# Fitting a nanobody to a ParB/Sulfiredoxin domain protein

A binder at this site has to cover greasy valine and aromatic side chains while accommodating the charged residues and exposed backbone around them. Burying nonpolar surface is generally favorable, but burying a polar group without a partner is costly. The target is a ParB/Sulfiredoxin domain-containing protein from Devosia, possibly just one domain of it.

Target sequence: MIELPPAIEEYWYAFDWNVEALWALDLPSEAFPIDKLLWHLDVPLWELDGHRYALTPRQVLRSPYRYDKEYRRVRAASLVFPIEITRLKGRWLILDGVHRMTRAHEDGHEEIFVRKVPRKLIR

Starting nanobody: QVQLVESGGGLVQPGGSLRLSCAASRSLSSMEYMGWYRQAPGKERESVASHTSSGSTIYADSVKGRFTISRDNAKNTVYLQMNSLKPEDTAVYYCTTVEKGRRDPSWGQGTQVTVSS

Co-folded model of the target and the binder:
Amino acid sequence: MIELPPAIEEYWYAFDWNVEALWALDLPSEAFPIDKLLWHLDVPLWELDGHRYALTPRQVLRSPYRYDKEYRRVRAASLVFPIEITRLKGRWLILDGVHRMTRAHEDGHEEIFVRKVPRKLIR
Amino acid sequence: QVQLVESGGGLVQPGGSLRLSCAASRSLSSMEYMGWYRQAPGKERESVASHTSSGSTIYADSVKGRFTISRDNAKNTVYLQMNSLKPEDTAVYYCTTVEKGRRDPSWGQGTQVTVSS
Repeated sequence: MIELPPAIEEYWYAFDWNVEALWALDLPSEAFPIDKLLWHLDVPLWELDGHRYALTPRQVLRSPYRYDKEYRRVRAASLVFPIEITRLKGRWLILDGVHRMTRAHEDGHEEIFVRKVPRKLIR
Repeated sequence: QVQLVESGGGLVQPGGSLRLSCAASRSLSSMEYMGWYRQAPGKERESVASHTSSGSTIYADSVKGRFTISRDNAKNTVYLQMNSLKPEDTAVYYCTTVEKGRRDPSWGQGTQVTVSS
């Protein structure tokens, strides 16, 4: 059993929810300070060699040649779309858009557009 | 599909100003996002200025204080006022929008801005 990062462990079963349903929600987009999301750079959210939750965004940014597949996904991420976030235990959790946040960070953006998803919609 | 037509580009000296316009084929009230991107030769397309229907605005650090995005809902037009232009602002400028409830952006054909003495 792959151990989930502690920060997302209580949402393990929510990772099966439909991303298209998330995108269909009528939620306002707003500018949001990216520094409140940067903690995700140190969470092993990405797959490595077929193993889920094994690769951090920071590892990818520090070794883009070594992690070329995932780095190309970061560079291809469109910043036109907002990311989806929710409030959890005093911090903001990204529900969808970790690659987009990672690109925005590498490009030096101080803010990113987000949609704040009410906690009740993601149980 | 929303059609977007940019205009107002051209050749300008360093320190000069230009105002770009982006005419949309549909009401701006139906758009969630409207913005300006630019692409210089050999570089990736980068965000310049954008805003949402809720009034949030983001500018690239390189243009803050010099560029201003605005809109005229009656004319279905988004503007980019570019002041204190620098040679590094030389690029093709694209207007983009995303309609509310959609995830597929519309892009204009682009307008060239060249800042050169």

Every structure and binding outcome here comes from prediction, and none has been measured. Residues are numbered sequentially along each chain, without an antibody numbering scheme. Substitutions are always in the binder, and each mutant is built on and compared with the best design so far.

At the start, the binder's CDR2 loop lies against target S29, E30, A31 and F113. CDR3 reaches target W23, V80, F81 and E84, while framework residues Y37 and W107 also cover target V80.

## Mutant 1: Y33S + S56R

Binder Y33 in CDR1 rests on target F113, and binder S56 in CDR2 sits against target E30 and F113. What happens when the first shrinks and the second becomes long and positive?

Result: The pair is predicted to boost binding and is carried forward. Binder S33 hydrogen-bonds to the backbone of target V80, and binder E32 now meets target P82. The new arginine only grazes the target, so the serine may be the more useful change.

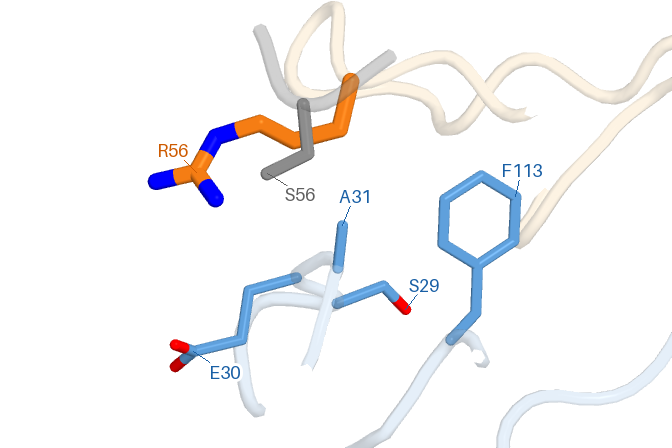
S56R near target S29, E30, A31 and F113, with the old side chain gray, the new one orange and target residues blue, as in every close-up. The close-ups each come from a single predicted structure, whose polar contacts are dashed; some don't hold up in repeat predictions, and the text doesn't count them.

## Mutant 2: I58L + G101R

In CDR2, binder I58 nestles against target A31, E111, I112 and F113. In CDR3, binder G101 skims target W23 and A24. How do an isomer swap and an added arginine fare?

Result: A predicted loss, with no reliable placement of the binder. Leucine branches differently from isoleucine and may fit less well, or the loop may need glycine's flexibility.

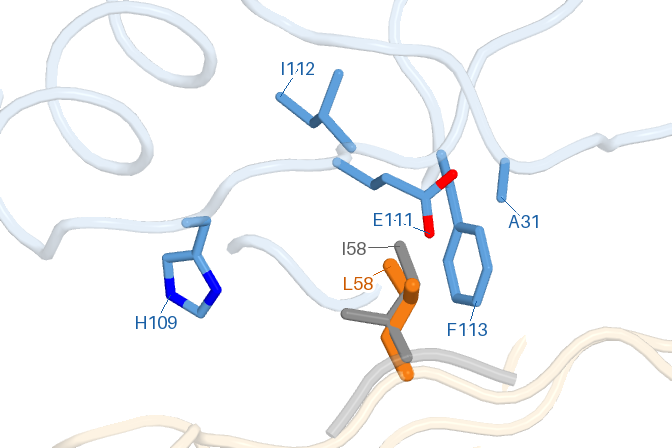
I58L beside target A31, E111, I112 and F113.

## Mutant 3: R56L + R103Y

Binder R56 brushes target E30, A31 and F113. Binder R103 in CDR3 lies on target W23 and F81 and forms a salt bridge with target E84, though target R100 and R115 bring like charges close. Can uncharged residues replace both arginines?

Result: The mutant is predicted to diminish binding sharply, and its position is uncertain. Tyrosine could cover aromatic rings but cannot form the salt bridge, which is one plausible cost.

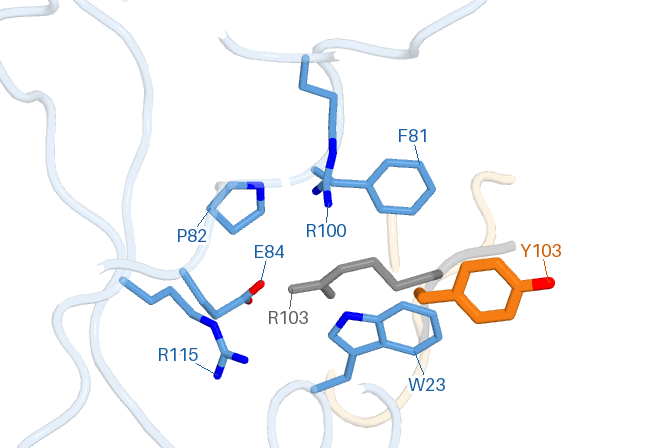
R103Y, overlaid on the earlier design's pose, near target W23, F81 and E84.

## Mutant 4: T57S + V98R

Binder T57 in CDR2 has only glancing contact with target F113, while binder V98 in CDR3 sits on target V80 and F81. What follows from trimming one and charging the other?

Result: A large predicted loss, without a trustworthy complex. Placing a charge against a nonpolar patch is the likelier problem, although the serine may contribute.

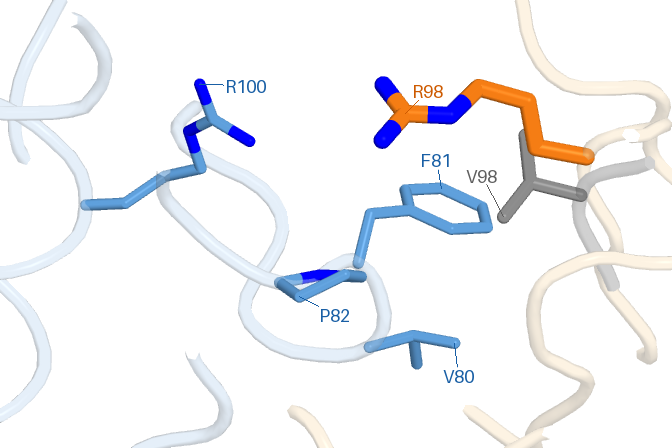
V98R beside target V80, F81 and P82.

## Mutant 5: R103S + P105V

Binder R103 spans target W23, F81 and E84, and its CDR3 neighbor P105 also leans on target F81. How does the loop respond to serine and valine?

Result: Predicted binding falls steeply, and no dependable arrangement emerges. Serine lacks arginine's reach and charge, and replacing proline may also reshape the loop.

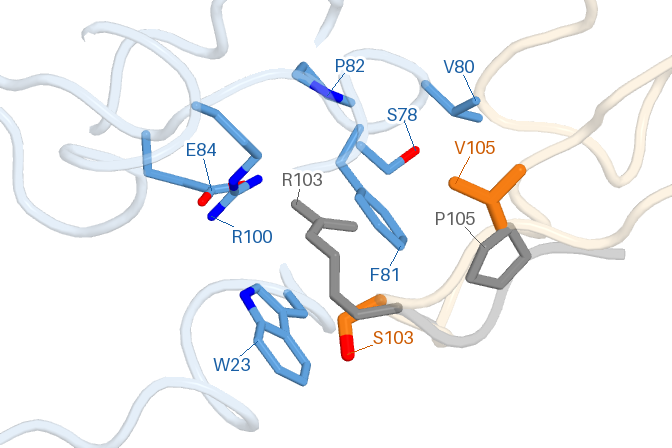
R103S and P105V, overlaid on the earlier pose, near target W23, V80, F81 and E84.

## Mutant 6: S50D + G101M

Binder S50 in CDR2 abuts target F113, and binder G101 lies at the edge of target W23 and A24. Do aspartate and methionine suit these spots?

Result: The pair is predicted to diminish binding greatly and leaves the docking unresolved. A carboxylate may be poorly solvated against phenylalanine, and methionine may crowd the loop.

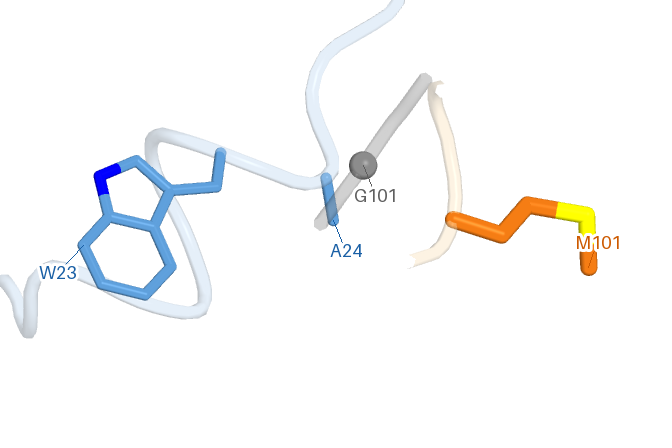
G101M, overlaid on the earlier pose, near target W23 and A24.

## Mutant 7: S33L + T57R

Binder S33 hydrogen-bonds to the backbone of target V80, while binder T57 hardly reaches target F113. What do larger side chains do here?

Result: They bring a large predicted loss and no credible binding mode. Leucine has no hydroxyl to offer the backbone, but the arginine could equally be responsible.

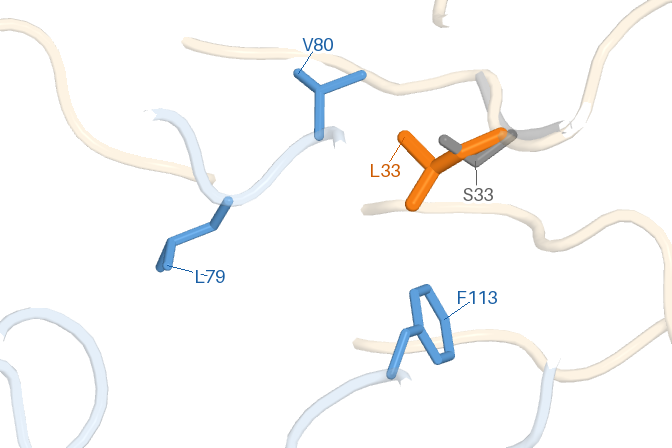
S33L, overlaid on the earlier pose, near target L79, V80 and F113.

## Mutant 8: G101H + D104K

Both CDR3 positions are peripheral: binder G101 grazes target W23 and A24, and binder D104 grazes target F81. What comes of adding a ring and reversing a charge?

Result: A heavy predicted loss, with the binder's placement in doubt. Such light contacts do not explain it, though altered loop shape or extra positive charge near the target's arginines might.

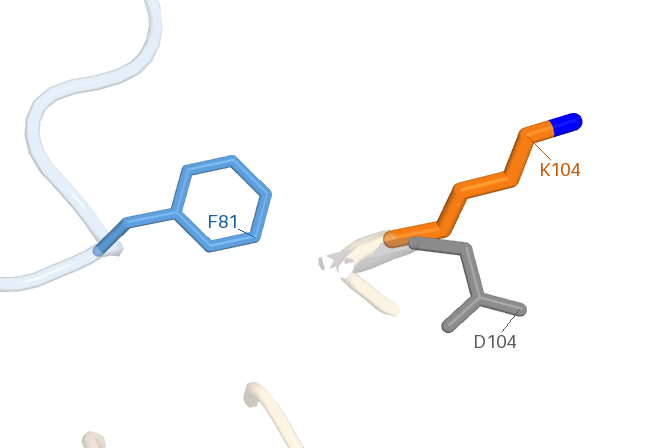
D104K, overlaid on the earlier pose, near target F81.

## Mutant 9: T57S + R103Y

Binder T57 sits at the margin of target F113, and binder R103 touches target W23, F81 and E84. How does tyrosine fare with a conservative partner substitution?

Result: This combination is predicted to diminish binding severely, and no convincing complex forms. The mildness of T57S points toward the missing arginine, but mutant 4 also carries that serine, so it is not cleared.

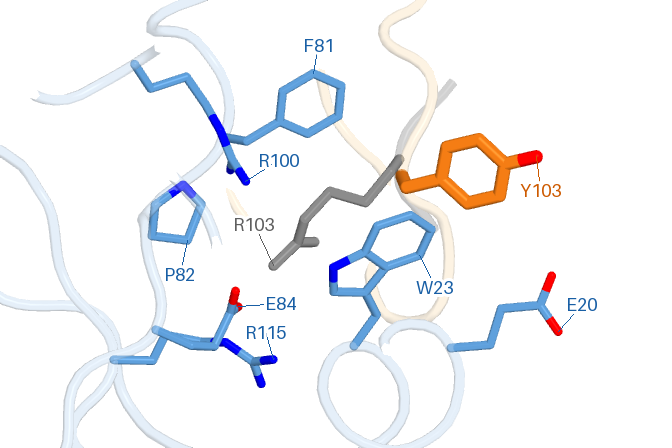
R103Y, overlaid on the earlier pose, among target W23, F81, E84 and R100.

## Mutant 10: V98Y + R103W

Binder V98 covers target V80 and F81, and binder R103 lies along target W23 and F81 while pairing with target E84. Does this aromatic surface favor more rings?

Result: The predicted loss is large, and the geometry is unreliable. Tryptophan gives up the salt bridge, and the combined bulk may be hard to fit. The tyrosine's own effect cannot be read from this pair.

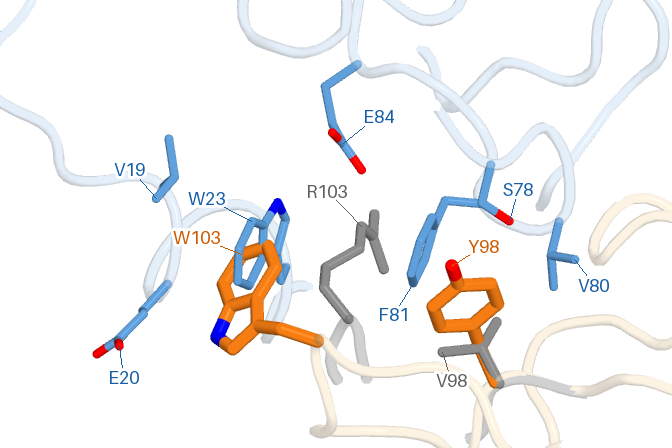
V98Y and R103W, overlaid on the earlier pose, near target W23, V80, F81 and E84.

## Mutant 11: T52V + R56S

In CDR2, binder T52 contacts target S29 and F113, while binder R56 skims target E30, A31 and F113. What happens when a hydroxyl becomes a methyl and the original serine returns?

Result: The mutant is predicted to boost binding greatly, and both substitutions are kept. Binder V52 retains the threonine's contacts, and binder S56 settles against target E30 and A31. Valine may suit the phenylalanine ring better, while serine may let the loop sit closer. Their shares cannot be separated.

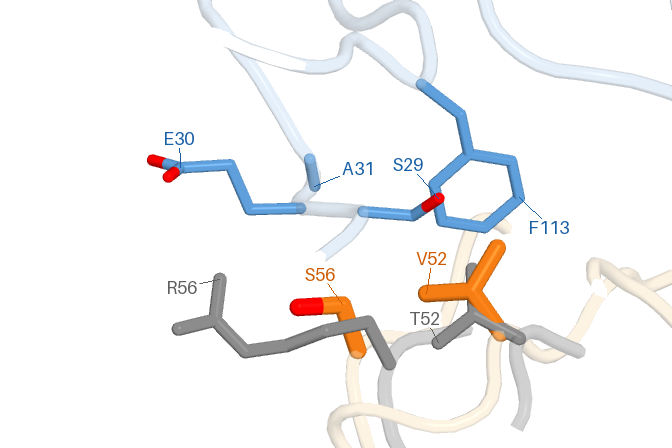
T52V and R56S beside target S29, E30, A31 and F113.

## Mutant 12: T57N + V98I

Binder T57 now lightly touches target A31, E111 and F113, and binder V98 still rests on target V80 and F81. What do an amide and an extra carbon bring?

Result: A predicted loss. Binder I98 keeps the same partners, and binder N57 grazes only target E111 and F113. These small differences give no clear explanation.

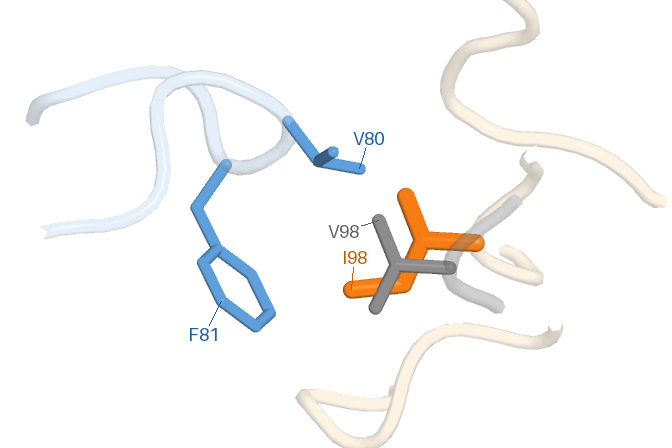
V98I beside target V80 and F81.

## Mutant 13: E32L + P105I

Binder E32 in CDR1 hydrogen-bonds to target S29 and meets target P82. Binder P105 lies on target V80 and F81. Do leucine and isoleucine suit these positions?

Result: They are predicted to diminish binding substantially. Binder L32 still meets target P82 but loses the hydrogen bond. Binder I105 keeps proline's partners, yet binder Y37 and T96 no longer pack against target V80, nor binder R103 against target F81. The bulkier isoleucine may be pushing its neighbors away.

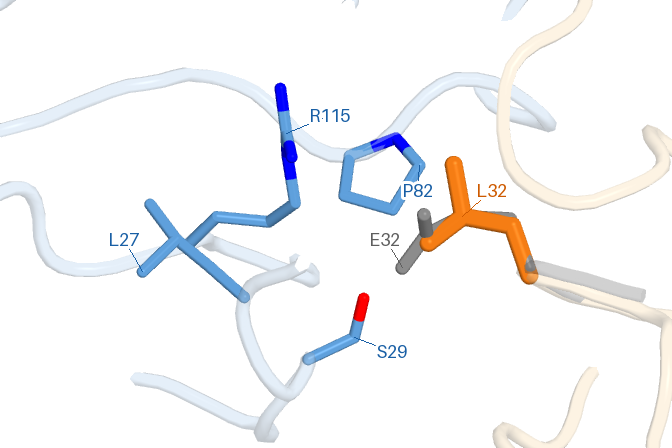
E32L near target L27, S29, P82 and R115.

## Mutant 14: T57V + R103F

Binder T57 borders target A31, E111 and F113, and binder R103 engages target W23, F81 and E84. What if both become nonpolar?

Result: Another large predicted loss, with no well-defined complex. Phenylalanine cannot pair with target E84, so the same explanation could cover every replacement of this arginine, although none is tested alone.

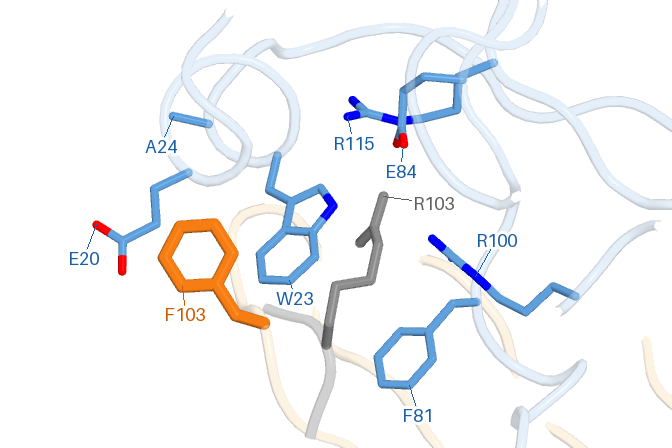
R103F among target W23, F81, E84, R100 and R115.

## Mutant 15: S54D + S56T

In CDR2, binder S54 hydrogen-bonds to the backbone of target S29, and binder S56 fits against target E30 and A31. How do an added charge and an added methyl fare?

Result: Together they are predicted to diminish binding sharply, leaving the orientation unsettled. Aspartate cannot donate a hydrogen bond as serine does and may repel target E30. Threonine may also crowd the turn.

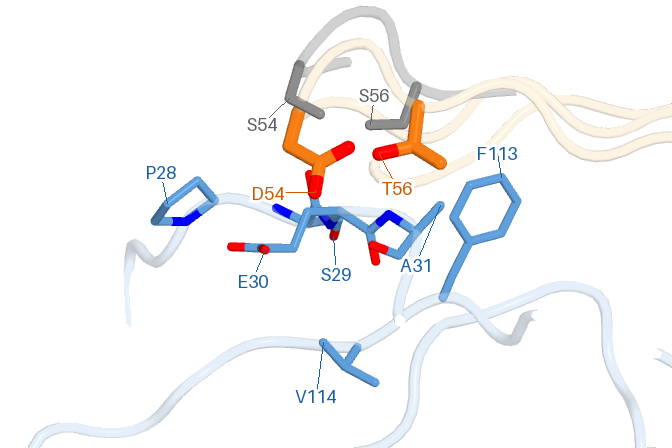
S54D and S56T, overlaid on the earlier pose, near target S29, E30, A31 and F113.

## Mutant 16: I58V + G101V

Binder I58 fills the space by target A31, E111, I112 and F113, while binder G101 just reaches target W23 and A24. Does valine serve in both places?

Result: The predicted loss is severe, and the binder cannot be placed reliably. Valine may underfill the first position or stiffen the loop at the second.

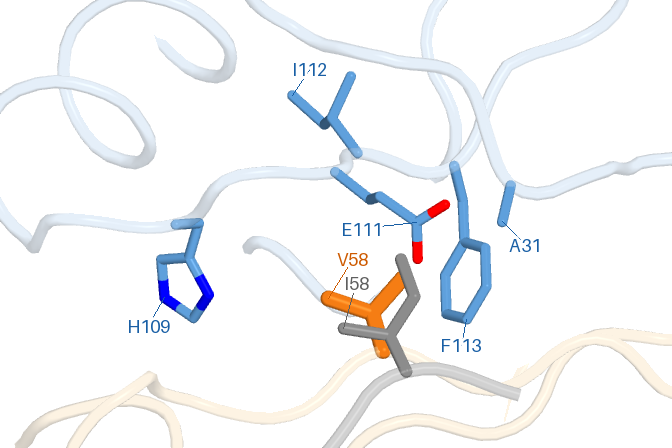
I58V beside target A31, E111, I112 and F113.

## Mutant 17: S50W + V98K

Binder S50 touches target F113, and binder V98 touches target V80 and F81. What do a large ring and a lysine do against these nonpolar residues?

Result: They give a large predicted loss and no dependable structure for the complex. Tryptophan may be too big for the serine's space, while lysine, like arginine earlier, would put charge on a greasy patch.

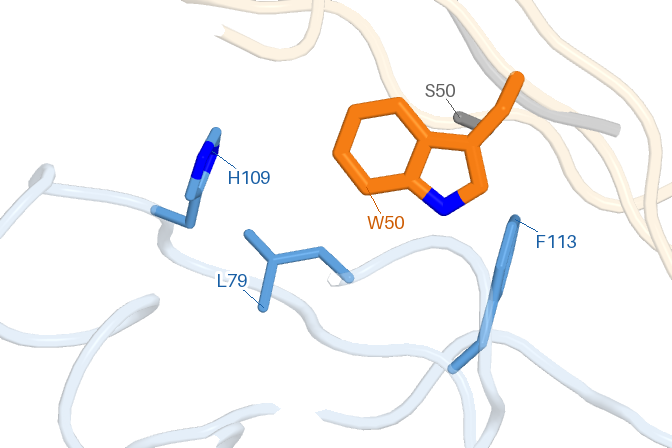
S50W near target L79, H109 and F113.

## Mutant 18: V98Y + P105A

Binder V98 and P105 both rest on target V80 and F81. What happens when one grows and the other shrinks?

Result: A predicted gain, and both substitutions are kept. Binder Y98 covers target V80 and F81, while binder A105 only brushes them and may make room for the ring. Binder S56 gains a hydrogen bond to the backbone of target A31. Binder S33 loses its hydrogen bond to target V80, binder T96 its packing there, and binder E32 its contact with target P82. Since V98Y also appears in mutant 10, its partner substitution or the surrounding design seems to matter.

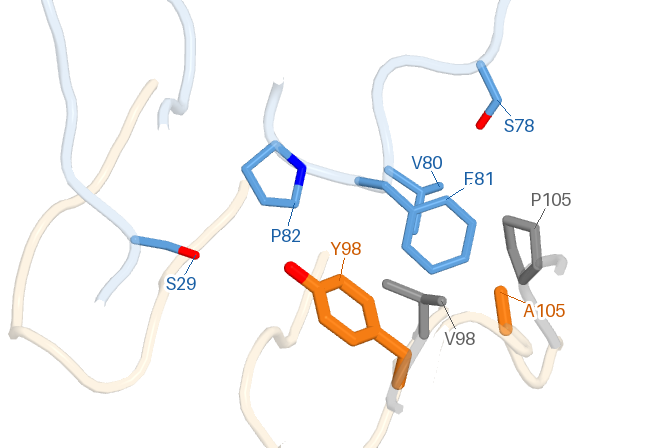
V98Y and P105A near target V80, F81 and P82.

## What this target wants from a binder

The best design overall is mutant 18, which carries Y33S + T52V + V98Y + P105A. It shows a large predicted gain over the start, with a moderately confident interface.

Final nanobody: QVQLVESGGGLVQPGGSLRLSCAASRSLSSMESMGWYRQAPGKERESVASHVSSGSTIYADSVKGRFTISRDNAKNTVYLQMNSLKPEDTAVYYCTTYEKGRRDASWGQGTQVTVSS

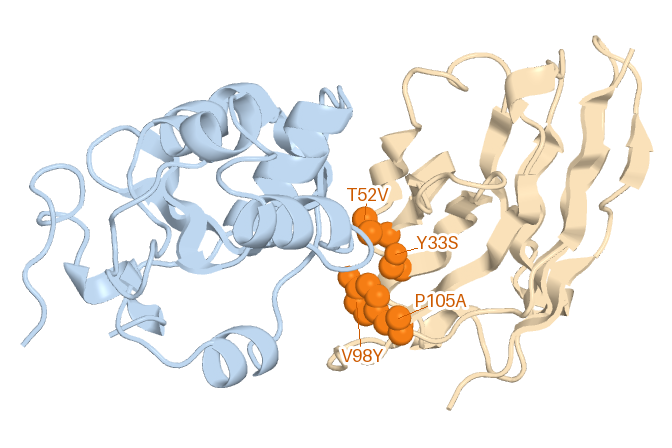
The final complex, with the target pale blue, the binder pale orange and side chains that differ from the start as orange spheres.

Because substitutions come in pairs, preferences at single positions are inferences. Around target F113, the predictions favor a small residue at binder position 50, valine at 52 and isoleucine at 58. Along target S29 to A31, they favor hydrogen bonding from binder E32, S54 and S56.

Over target V80 and F81, they favor uncharged cover from binder Y37, W107 and Y98, the last paired with a small alanine at 105. Binder position 103 appears to need arginine, which can lie on target W23 and F81 while pairing with target E84. At the rim, binder E44 and K64 form salt bridges with target R75 and E110, respectively, though neither is varied.

The predictions discourage charge at binder positions 50, 54 and 98, branched side chains at 105, and replacing binder R103. Binder T57 and G101 also seem best left alone: they hardly touch the target, yet every mutant that changes either gives a predicted loss.